Q: The target is succinate dehydrogenase from Paracoccaceae: MRALVSIVALTGLCACQMSAPLQQSAEEAARGQAKTVVNTVVESKMPGLNAAPVTDCIIDNASMNEVFTIAKAAVTGIDDSTVSTVMDIAKRPDTVTCIAKNKLGLN

The starting nanobody is: QVQLVESGGGLVQPGGRLRLSCAASGFTNGIGISQWYRQSPGTERELVAAILGFGAVLDYGDSVKGRFTISRDNAKTTVYLEMNSLKPEDTATYYCSAESRSRTYWGRGTQVTVSS

Predicted complex (target, then binder):
């Protein structure tokens, strides 16, 4: 009986806590995986562009949830929903501005 | 053989309209960026508008923003420049440009003259 309260507290702490360093490491790993996926989509759907700077602009303007969703495709495979997500981010004004700065040297 | 051919230039009155077309052919690896540039005698070539191959507009030159619109036909490799509210200062040779796999290609240009 006396150990029940302690077990519940320990179980709750272990099950629910995610430290800031662990979350930051997961986010960095997800960005790396997403970068590979995004680069593949850019090469396929945007032929004629140099993919690396476009990929960076897309990743930089994606939400963290979008980054994790895209990163999963590195394991599960790229499907139409992955392509749609990448293309939607690419069309955002902030992403297009990023691409313009890197490709055109706009004054 | 890669070719960019501009058309639609001509003489127009101030306040008038023109639509320029740039027909692309021979691009087996697709077009990443399409652009319109213009140049008047004695000046440097300046960017007018740019569009990505998937249809997102990159930018417009400050002097044409709000008056000119770049677009493309997704079914054809044709890029357009709709020019409204034309001014004498818009008088120039207009060049189509395309970038494909880090190579830049240019058309021969089409003359636009805005004069009373």
């Amino acid at each position: 009986m006396r150990a029940l309260v302690s077990i519940v507290a320990l179980t709750g702490l272990c099950a629910c806590q995610m430290s800031a360093p662990l979350q930051q490491s997961a986010e960095e790993a997800a960005r790396g995986q997403a970068k590979t996926v995004v680069n593949t989509v850019v090469e396929s759907k945007m032929p004629g562009l140099n993919a690396a700077p476009v990929t960076d602009c897309i990743i930089d303007n994606a939400s963290m949830n979008e980054v994790f969703t895209i990163a999963k495709a590195a394991v599960t495979g790229i499907d139409d929903s992955t392509v749609s997500t990448v293309m939607d981010i690419a069309k955002r004004p902030d992403t297009v501005t990023c691409i313009a700065k890197n490709k055109l040297g706009l004054n | 053989q890669v070719q960019l051919v501009e058309s639609g230039g001509g003489l127009v009155q101030p306040g008038g309209r023109l639509r320029l077309s740039c027909a692309a052919s021979g691009f087996t690896n697709g077009i990443g960026i399409s652009q319109w540039y213009r140049q008047s005698p004695g000046t440097e070539r300046e960017l007018v508008a740019a569009i990505l191959g998937f249809g997102a507009v990159l930018d417009y030159g400050d002097s044409v923003k709000g008056r000119f619109t770049i677009s493309r036909d997704n079914a054809k490799t044709t890029v357009y420049l709709e020019m409204n509210s034309l001014k004498p200062e818009d008088t120039a040779t207009y060049y189509c440009s395309a970038e494909s796999r880090s190579r830049t290609y240019w058309g021969r240009g089409t003359q636009v003259t805005v004069s009373s």

A: Every structure and binding effect here is computed rather than measured.

Q: Numbering each chain sequentially, assume Glu99→Arg and Ser102→Arg enter the starting nanobody, our first template. Is binding predicted to drop?

A: Yes, it is predicted to drop. Glu99 and Ser102, in CDR3, give up a salt bridge with target Lys103 and a hydrogen bond to target Asn50, respectively. The mutant cannot be placed reliably.

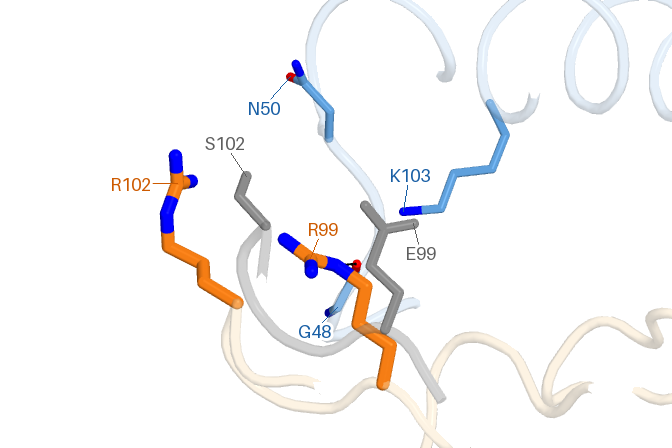
Glu99→Arg and Ser102→Arg near target Asn50 and Lys103, with old side chains gray, new ones orange and target residues blue. These views use one predicted model apiece and draw its polar contacts as dashes; the text follows the consensus of the predictions, so the two can differ.

Q: How do Gly32→Ile and Ser100→Gln affect recognition of the target?

A: Predicted recognition suffers greatly. Gly32 in CDR1 and Ser100 in CDR3 both skim the target loop around Gly48. Larger side chains may not fit there, though the mutant's pose is uncertain.

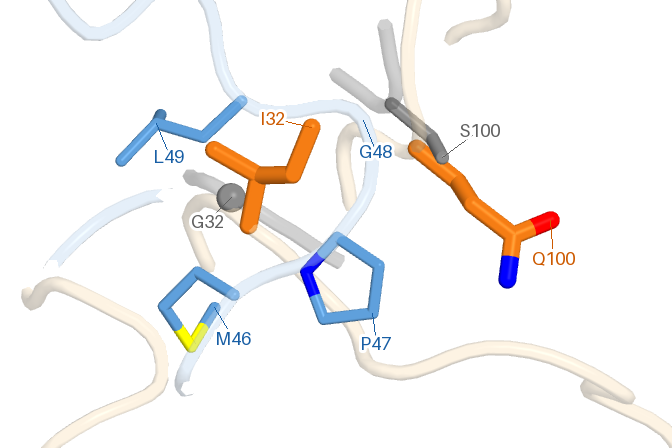
Gly32→Ile and Ser100→Gln beside target Met46 through Leu49.

Q: Summarise the binding consequence of Phe54→Trp with Ser102→Tyr.

A: Reduced binding is predicted, with no dependable pose. Phe54 in CDR2 nestles against target Met46, Met87, Ala90 and Lys91. Tryptophan may be too large there, but replacing Ser102 could also contribute.

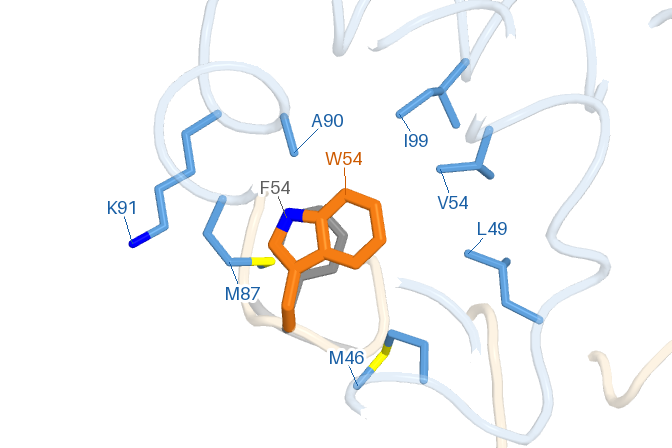
Phe54→Trp among target Met46, Met87, Ala90 and Lys91.

Q: Does the mutant with only Glu99→Arg bind more tightly or more loosely than the template?

A: More loosely, by prediction, and its placement is unclear. In this template, exchanging the acidic partner of target Lys103 for a positive charge probably costs an attraction without compensation.

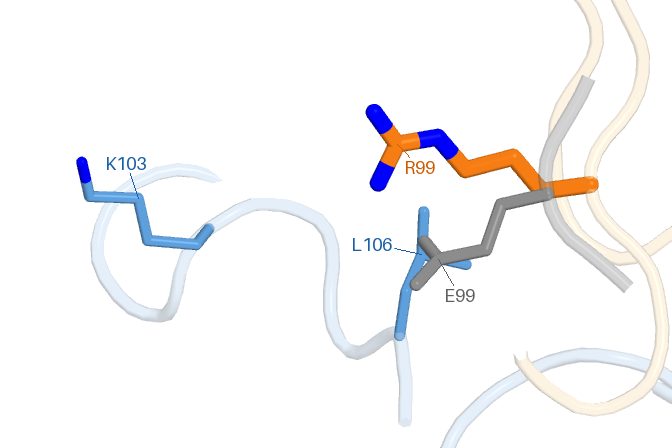
Glu99→Arg near target Lys103 and Leu106.

Q: Assume Ser102→Arg comes alone. Is binding predicted to drop?

A: No, it is predicted to stay about level. The hydrogen bond to target Asn50 becomes a glancing contact, which suggests that this bond is dispensable and that Glu99→Arg drives the first mutant's loss.

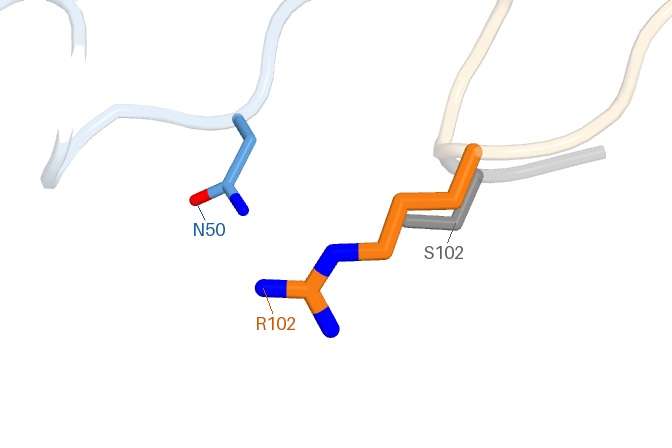
Ser102→Arg beside target Asn50.

Q: What does Val57→Thr do to recognition?

A: Predicted recognition suffers, and no reliable pose emerges. Val57 in CDR2 only grazes target Val96. Threonine is similar in shape and more polar, but so faint a contact hardly explains the loss.

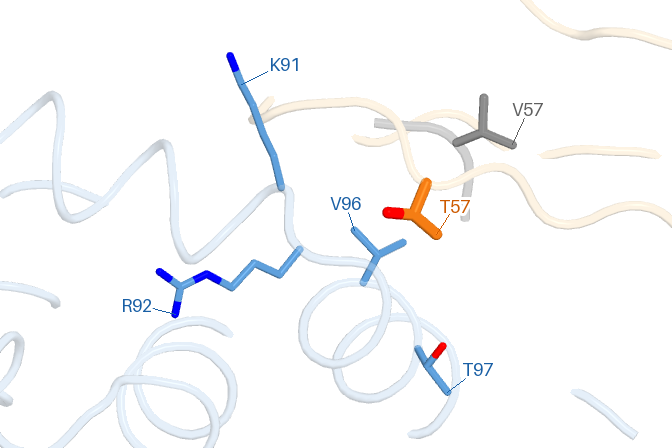
Val57→Thr laid onto the template's pose, near target Val96 and Thr97.

Q: Sum up the effect of Val57→Thr with Asp59→Glu.

A: Essentially unaltered binding is predicted. Thr57 still grazes target Val96, position 59 eases away from target Leu106, and the binder's Phe54 gains packing against target Leu49. Glu59 apparently offsets the threonine, but neither is kept.

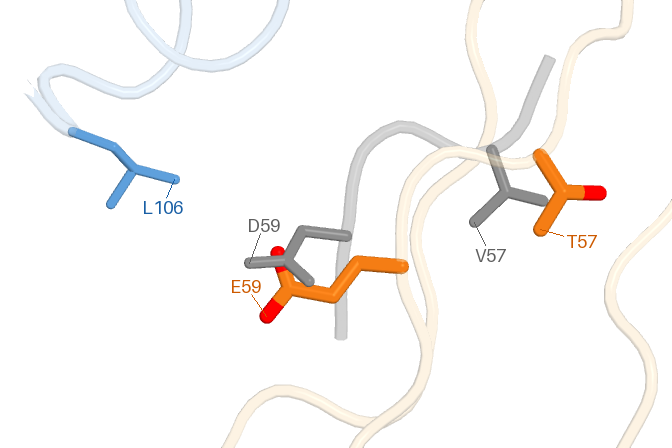
Asp59→Glu and Val57→Thr, shown with target Leu106.

Q: Is binding tighter or looser with Leu58→Gly and Thr104→Glu?

A: Tighter, in the prediction, and this becomes the template. Leu58 in CDR2 rests on target Ile99, Ala100 and Leu104, whereas Gly58 brushes target Pro93, Val96 and Thr97. In CDR3, Glu104 just reaches target Lys103, while Thr104 has no steady partner.

The binder shifts, bringing its Ile33 onto target Ile99 and Ala100, and its Gln35 onto that alanine too. Its Asn29 loses a backbone bond to target Gly48, and its Leu52 leaves target Leu49. Removing the leucine at 58 may let CDR1 approach the helix, though neither mutation is isolated.

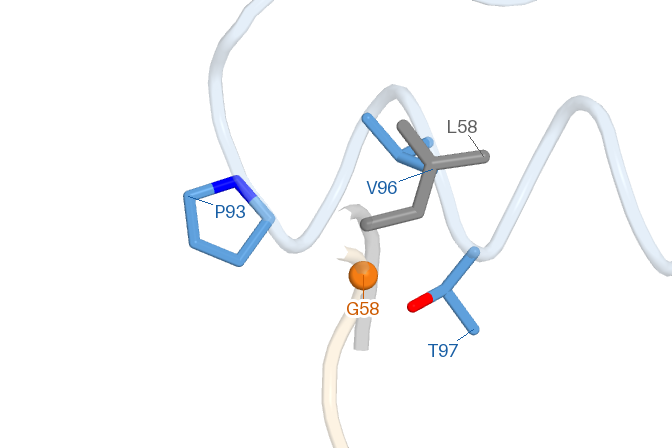
Leu58→Gly near target Pro93, Val96 and Thr97, with the old binder laid onto the new pose.

Q: Suppose Gly30→Ser and Ala56→Gly are added. Is binding predicted to drop?

A: No, it is predicted to rise, and both join the template. Position 30 in CDR1 goes from skimming target Gly48 to resting on target Pro47. Position 56 in CDR2 trades packing against target Lys91 for light contact with it and target Val96. Either change could be responsible.

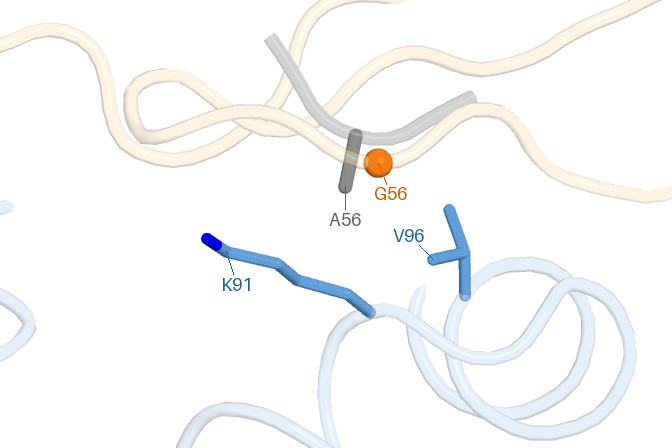
Ala56→Gly beside target Lys91 and Val96.

Q: How does recognition respond to Asp59→Ile and Glu104→Gln?

A: Predicted recognition suffers badly. Asp59 now lies against target Pro93 and makes a backbone hydrogen bond to target Thr97; isoleucine instead packs against target Thr97 and Ala100. Gln104 loses the glutamate's contact with target Leu104. The pose shifts, and the binder's Gln35 and Tyr37 let go of target Ala100.

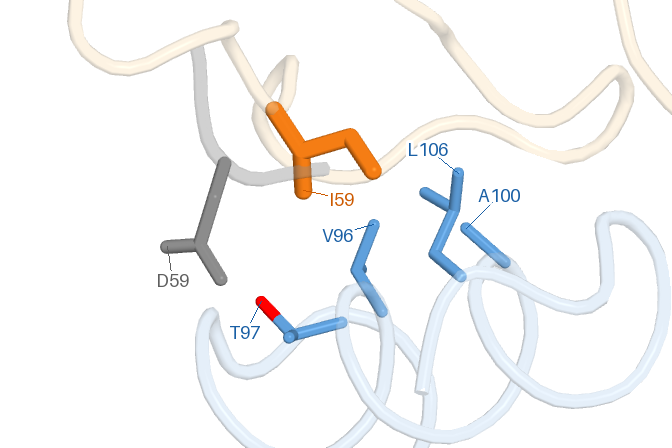
Asp59→Ile near target Thr97 and Ala100, with the old binder laid onto the new pose.

Q: Summarise what Gly32→Ile with Gly56→Ser does to binding.

A: Greatly reduced binding is predicted, without a credible pose. Gly32 lies lightly against target Pro47 through Leu49, and Gly56 against target Lys91 and Val96. Both mutants carrying Ile32 fare badly, hinting at limited room, although each has a second mutation.

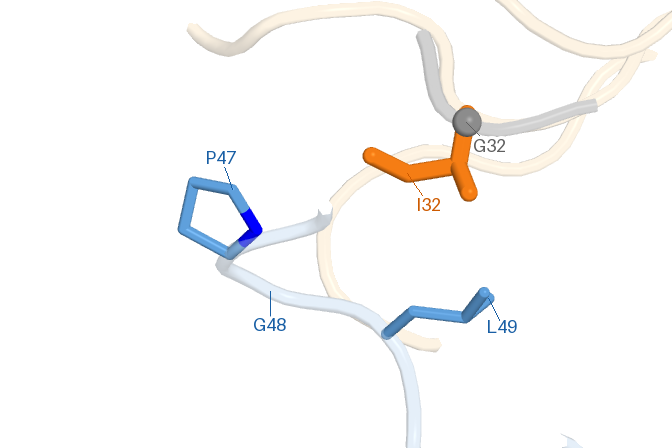
Gly32→Ile beside target Pro47, Gly48 and Leu49.

Q: Do Leu52→Arg and Gly55→Asn tighten or loosen binding?

A: They are predicted to loosen it greatly, leaving the pose unresolved. In CDR2, Leu52 leans on target Val96 and Gly55 brushes target Lys91. Burying a charge may be costly, as may losing glycine's flexibility.

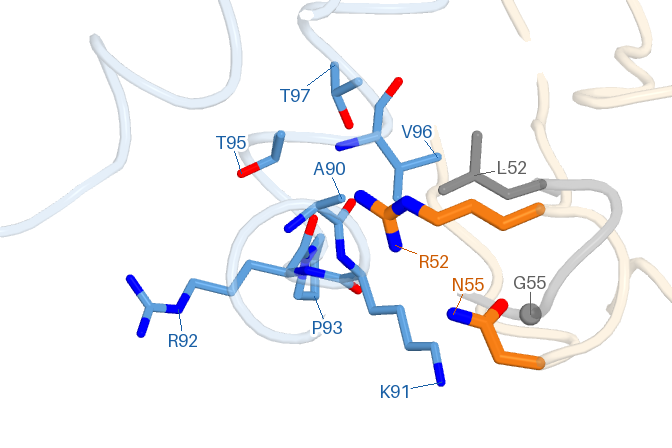
Leu52→Arg and Gly55→Asn laid onto the template's pose, near target Lys91 and Val96.

Q: Assume Leu52→Phe and Ser102→His are introduced. Is binding predicted to drop?

A: Yes, a steep drop is predicted, with no trustworthy pose. Phenylalanine stays hydrophobic but may fit poorly against target Val96. Histidine might also disturb the packing of Ser102 against target Asn50.

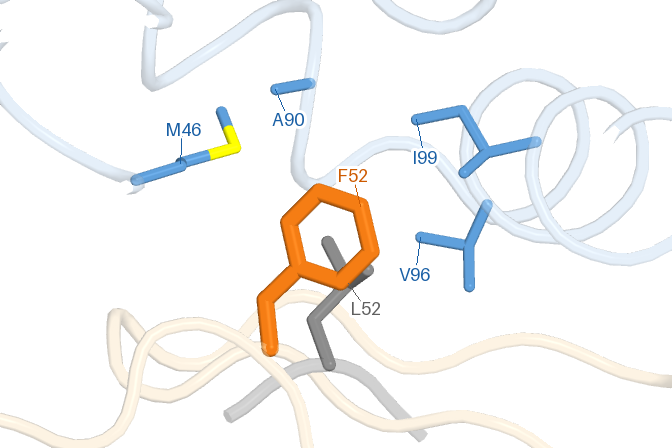
Leu52→Phe among target Met46, Ala90, Val96 and Ile99.

Q: What is the effect of Arg103→Thr on recognition?

A: Predicted recognition looks essentially the same, so the template stays. Arg103 in CDR3 has no steady partner, and threonine only grazes target Leu104. Contacts lost elsewhere, with target Ala100 and Asn50, seem to cost little.

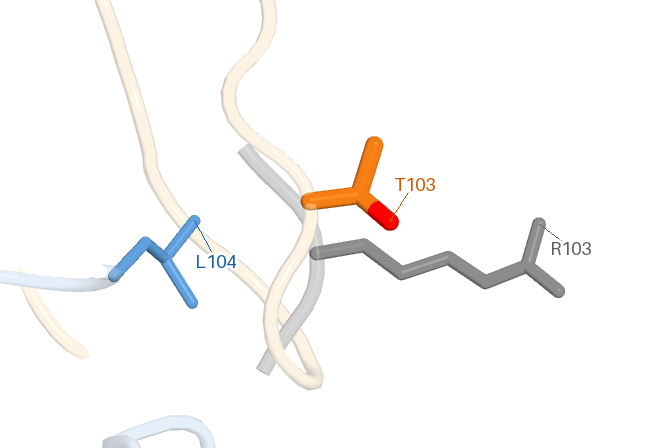
Arg103→Thr near target Leu104.

Q: Give the binding consequence of Asp59→His with Arg101→Tyr.

A: Reduced binding is predicted. His59 keeps target Pro93 and Thr97 as partners and adds Val96. Tyr101 in CDR3 retains the backbone bond to target Gly48 and adds packing and hydrogen bonding there. However, the binder's Ile33 leaves target Ile99, and its framework Leu47 leaves target Ala100 and Lys101, perhaps outweighing those gains.

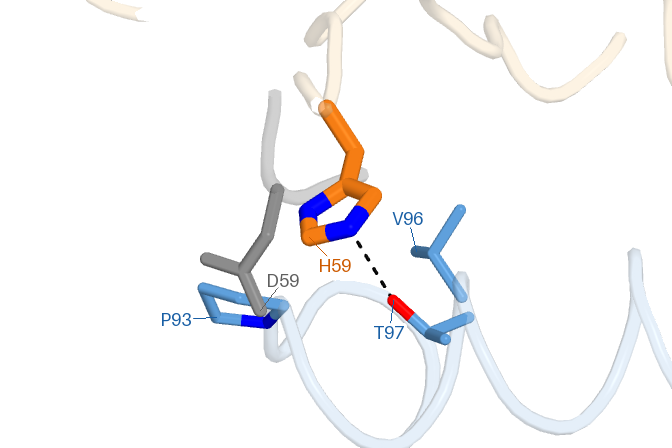
Asp59→His near target Pro93, Val96 and Thr97, with the old binder laid onto the new pose.

Q: On the present template, does Glu99→Arg make binding tighter or looser?

A: Tighter, by prediction, and it is carried forward. Glu99 here packs against target Leu49 and Lys103 and bonds to the backbone of target Asn50, without its original salt bridge. Arginine instead hydrogen-bonds to the backbone of target Ile99, Ala100 and Asn102 and rests on target Leu106.

Backbone carbonyls at a helix end suit arginine. That plausibly outweighs the nearby positive charge of target Lys103 and contacts lost with target Ala100 and Asn50. The shifted pose may be why the same mutation hurts earlier and helps here.

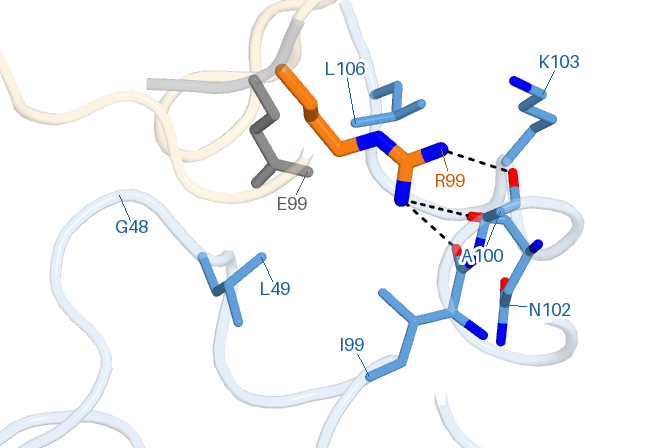
Glu99→Arg among target Ile99, Ala100, Asn102, Lys103 and Leu106.

Q: Suppose Asn29→Phe and Ser102→Arg are made. Is binding predicted to drop?

A: No, it is predicted to stay about level, and neither is kept. Position 29 in CDR1 has no steady contact either way. Arg102 preserves the backbone bond that Ser102 now makes with target Asn107, trading serine's other bond there for contacts with target Asn50 and Gly105.

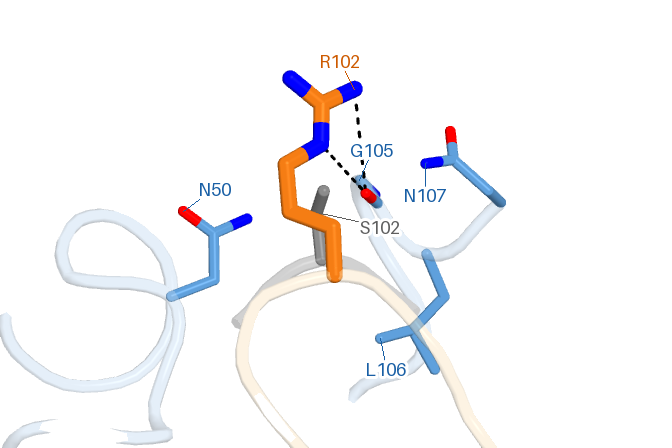
Ser102→Arg near target Asn50, Gly105 and Asn107.

Q: How is recognition affected by Gly32→Ser and Gln35→Thr?

A: Predicted recognition suffers severely. Ser32 presses on target Leu49, which glycine only skims, while the shorter Thr35 loses target Ala100. New contacts form with target Gly48 and Leu104, but others with target Pro47, Thr97 and Ile99 disappear. Either mutation may unsettle the fit of CDR1.

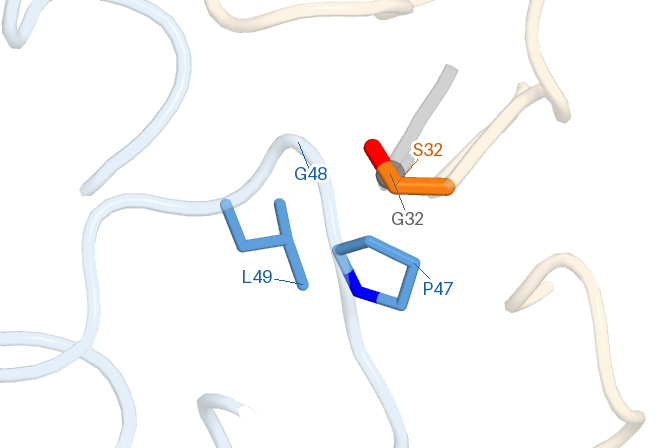
Gly32→Ser beside target Pro47, Gly48 and Leu49.

Q: Summarise the consequence of Ser102→Gly with Glu104→Lys.

A: Greatly reduced binding is predicted. Gly102 loses the bonds to target Asn107, and Lys104 forfeits the glutamate's salt bridge with target Lys103 and packing against target Leu106. The binder's Arg99 also loses bonds to the helix. Charge reversal is a plausible cause, but is not isolated.

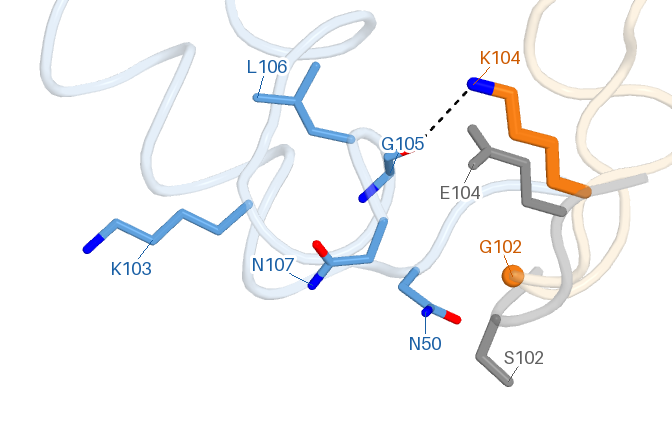
Ser102→Gly and Glu104→Lys near target Lys103, Leu106 and Asn107.

Q: Which design is best overall?

A: The one carrying Gly30→Ser, Ala56→Gly, Leu58→Gly, Glu99→Arg and Thr104→Glu. It is predicted to bind far better than the start, with a confidently modelled interface.

Its sequence is: QVQLVESGGGLVQPGGRLRLSCAASGFTNSIGISQWYRQSPGTERELVAAILGFGGVGDYGDSVKGRFTISRDNAKTTVYLEMNSLKPEDTATYYCSARSRSREYWGRGTQVTVSS

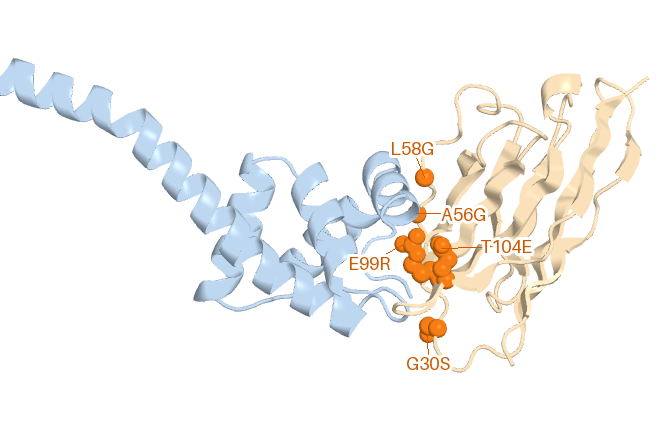
The final complex, with the target pale blue, the binder pale orange and side chains that differ from the start as orange spheres.

Q: What does this target want from a binder?

A: The predictions favor a hydrophobic core of the binder's Ile33 on target Leu49, Ile99 and Ala100, its Leu52 on target Val96 and Ile99, and its Phe54 on target Met46, Met87, Ala90 and Lys91.

Around that core they favor polar binder residues: Ser30 on target Pro47, Gln35 on target Ala100, Asp59 bonding to target Thr97, and Glu104 pairing with target Lys103. Arg99 suits the helix end in the shifted pose, while binder positions 101 and 102 make backbone bonds to target Gly48 and Asn107.

They also favor keeping glycine at binder positions 32, 56 and 58, and avoiding extra bulk or charge at 52, a larger ring at 54, and loss of the acid at 104. These cautions rest on paired mutations, so each position's share remains an inference.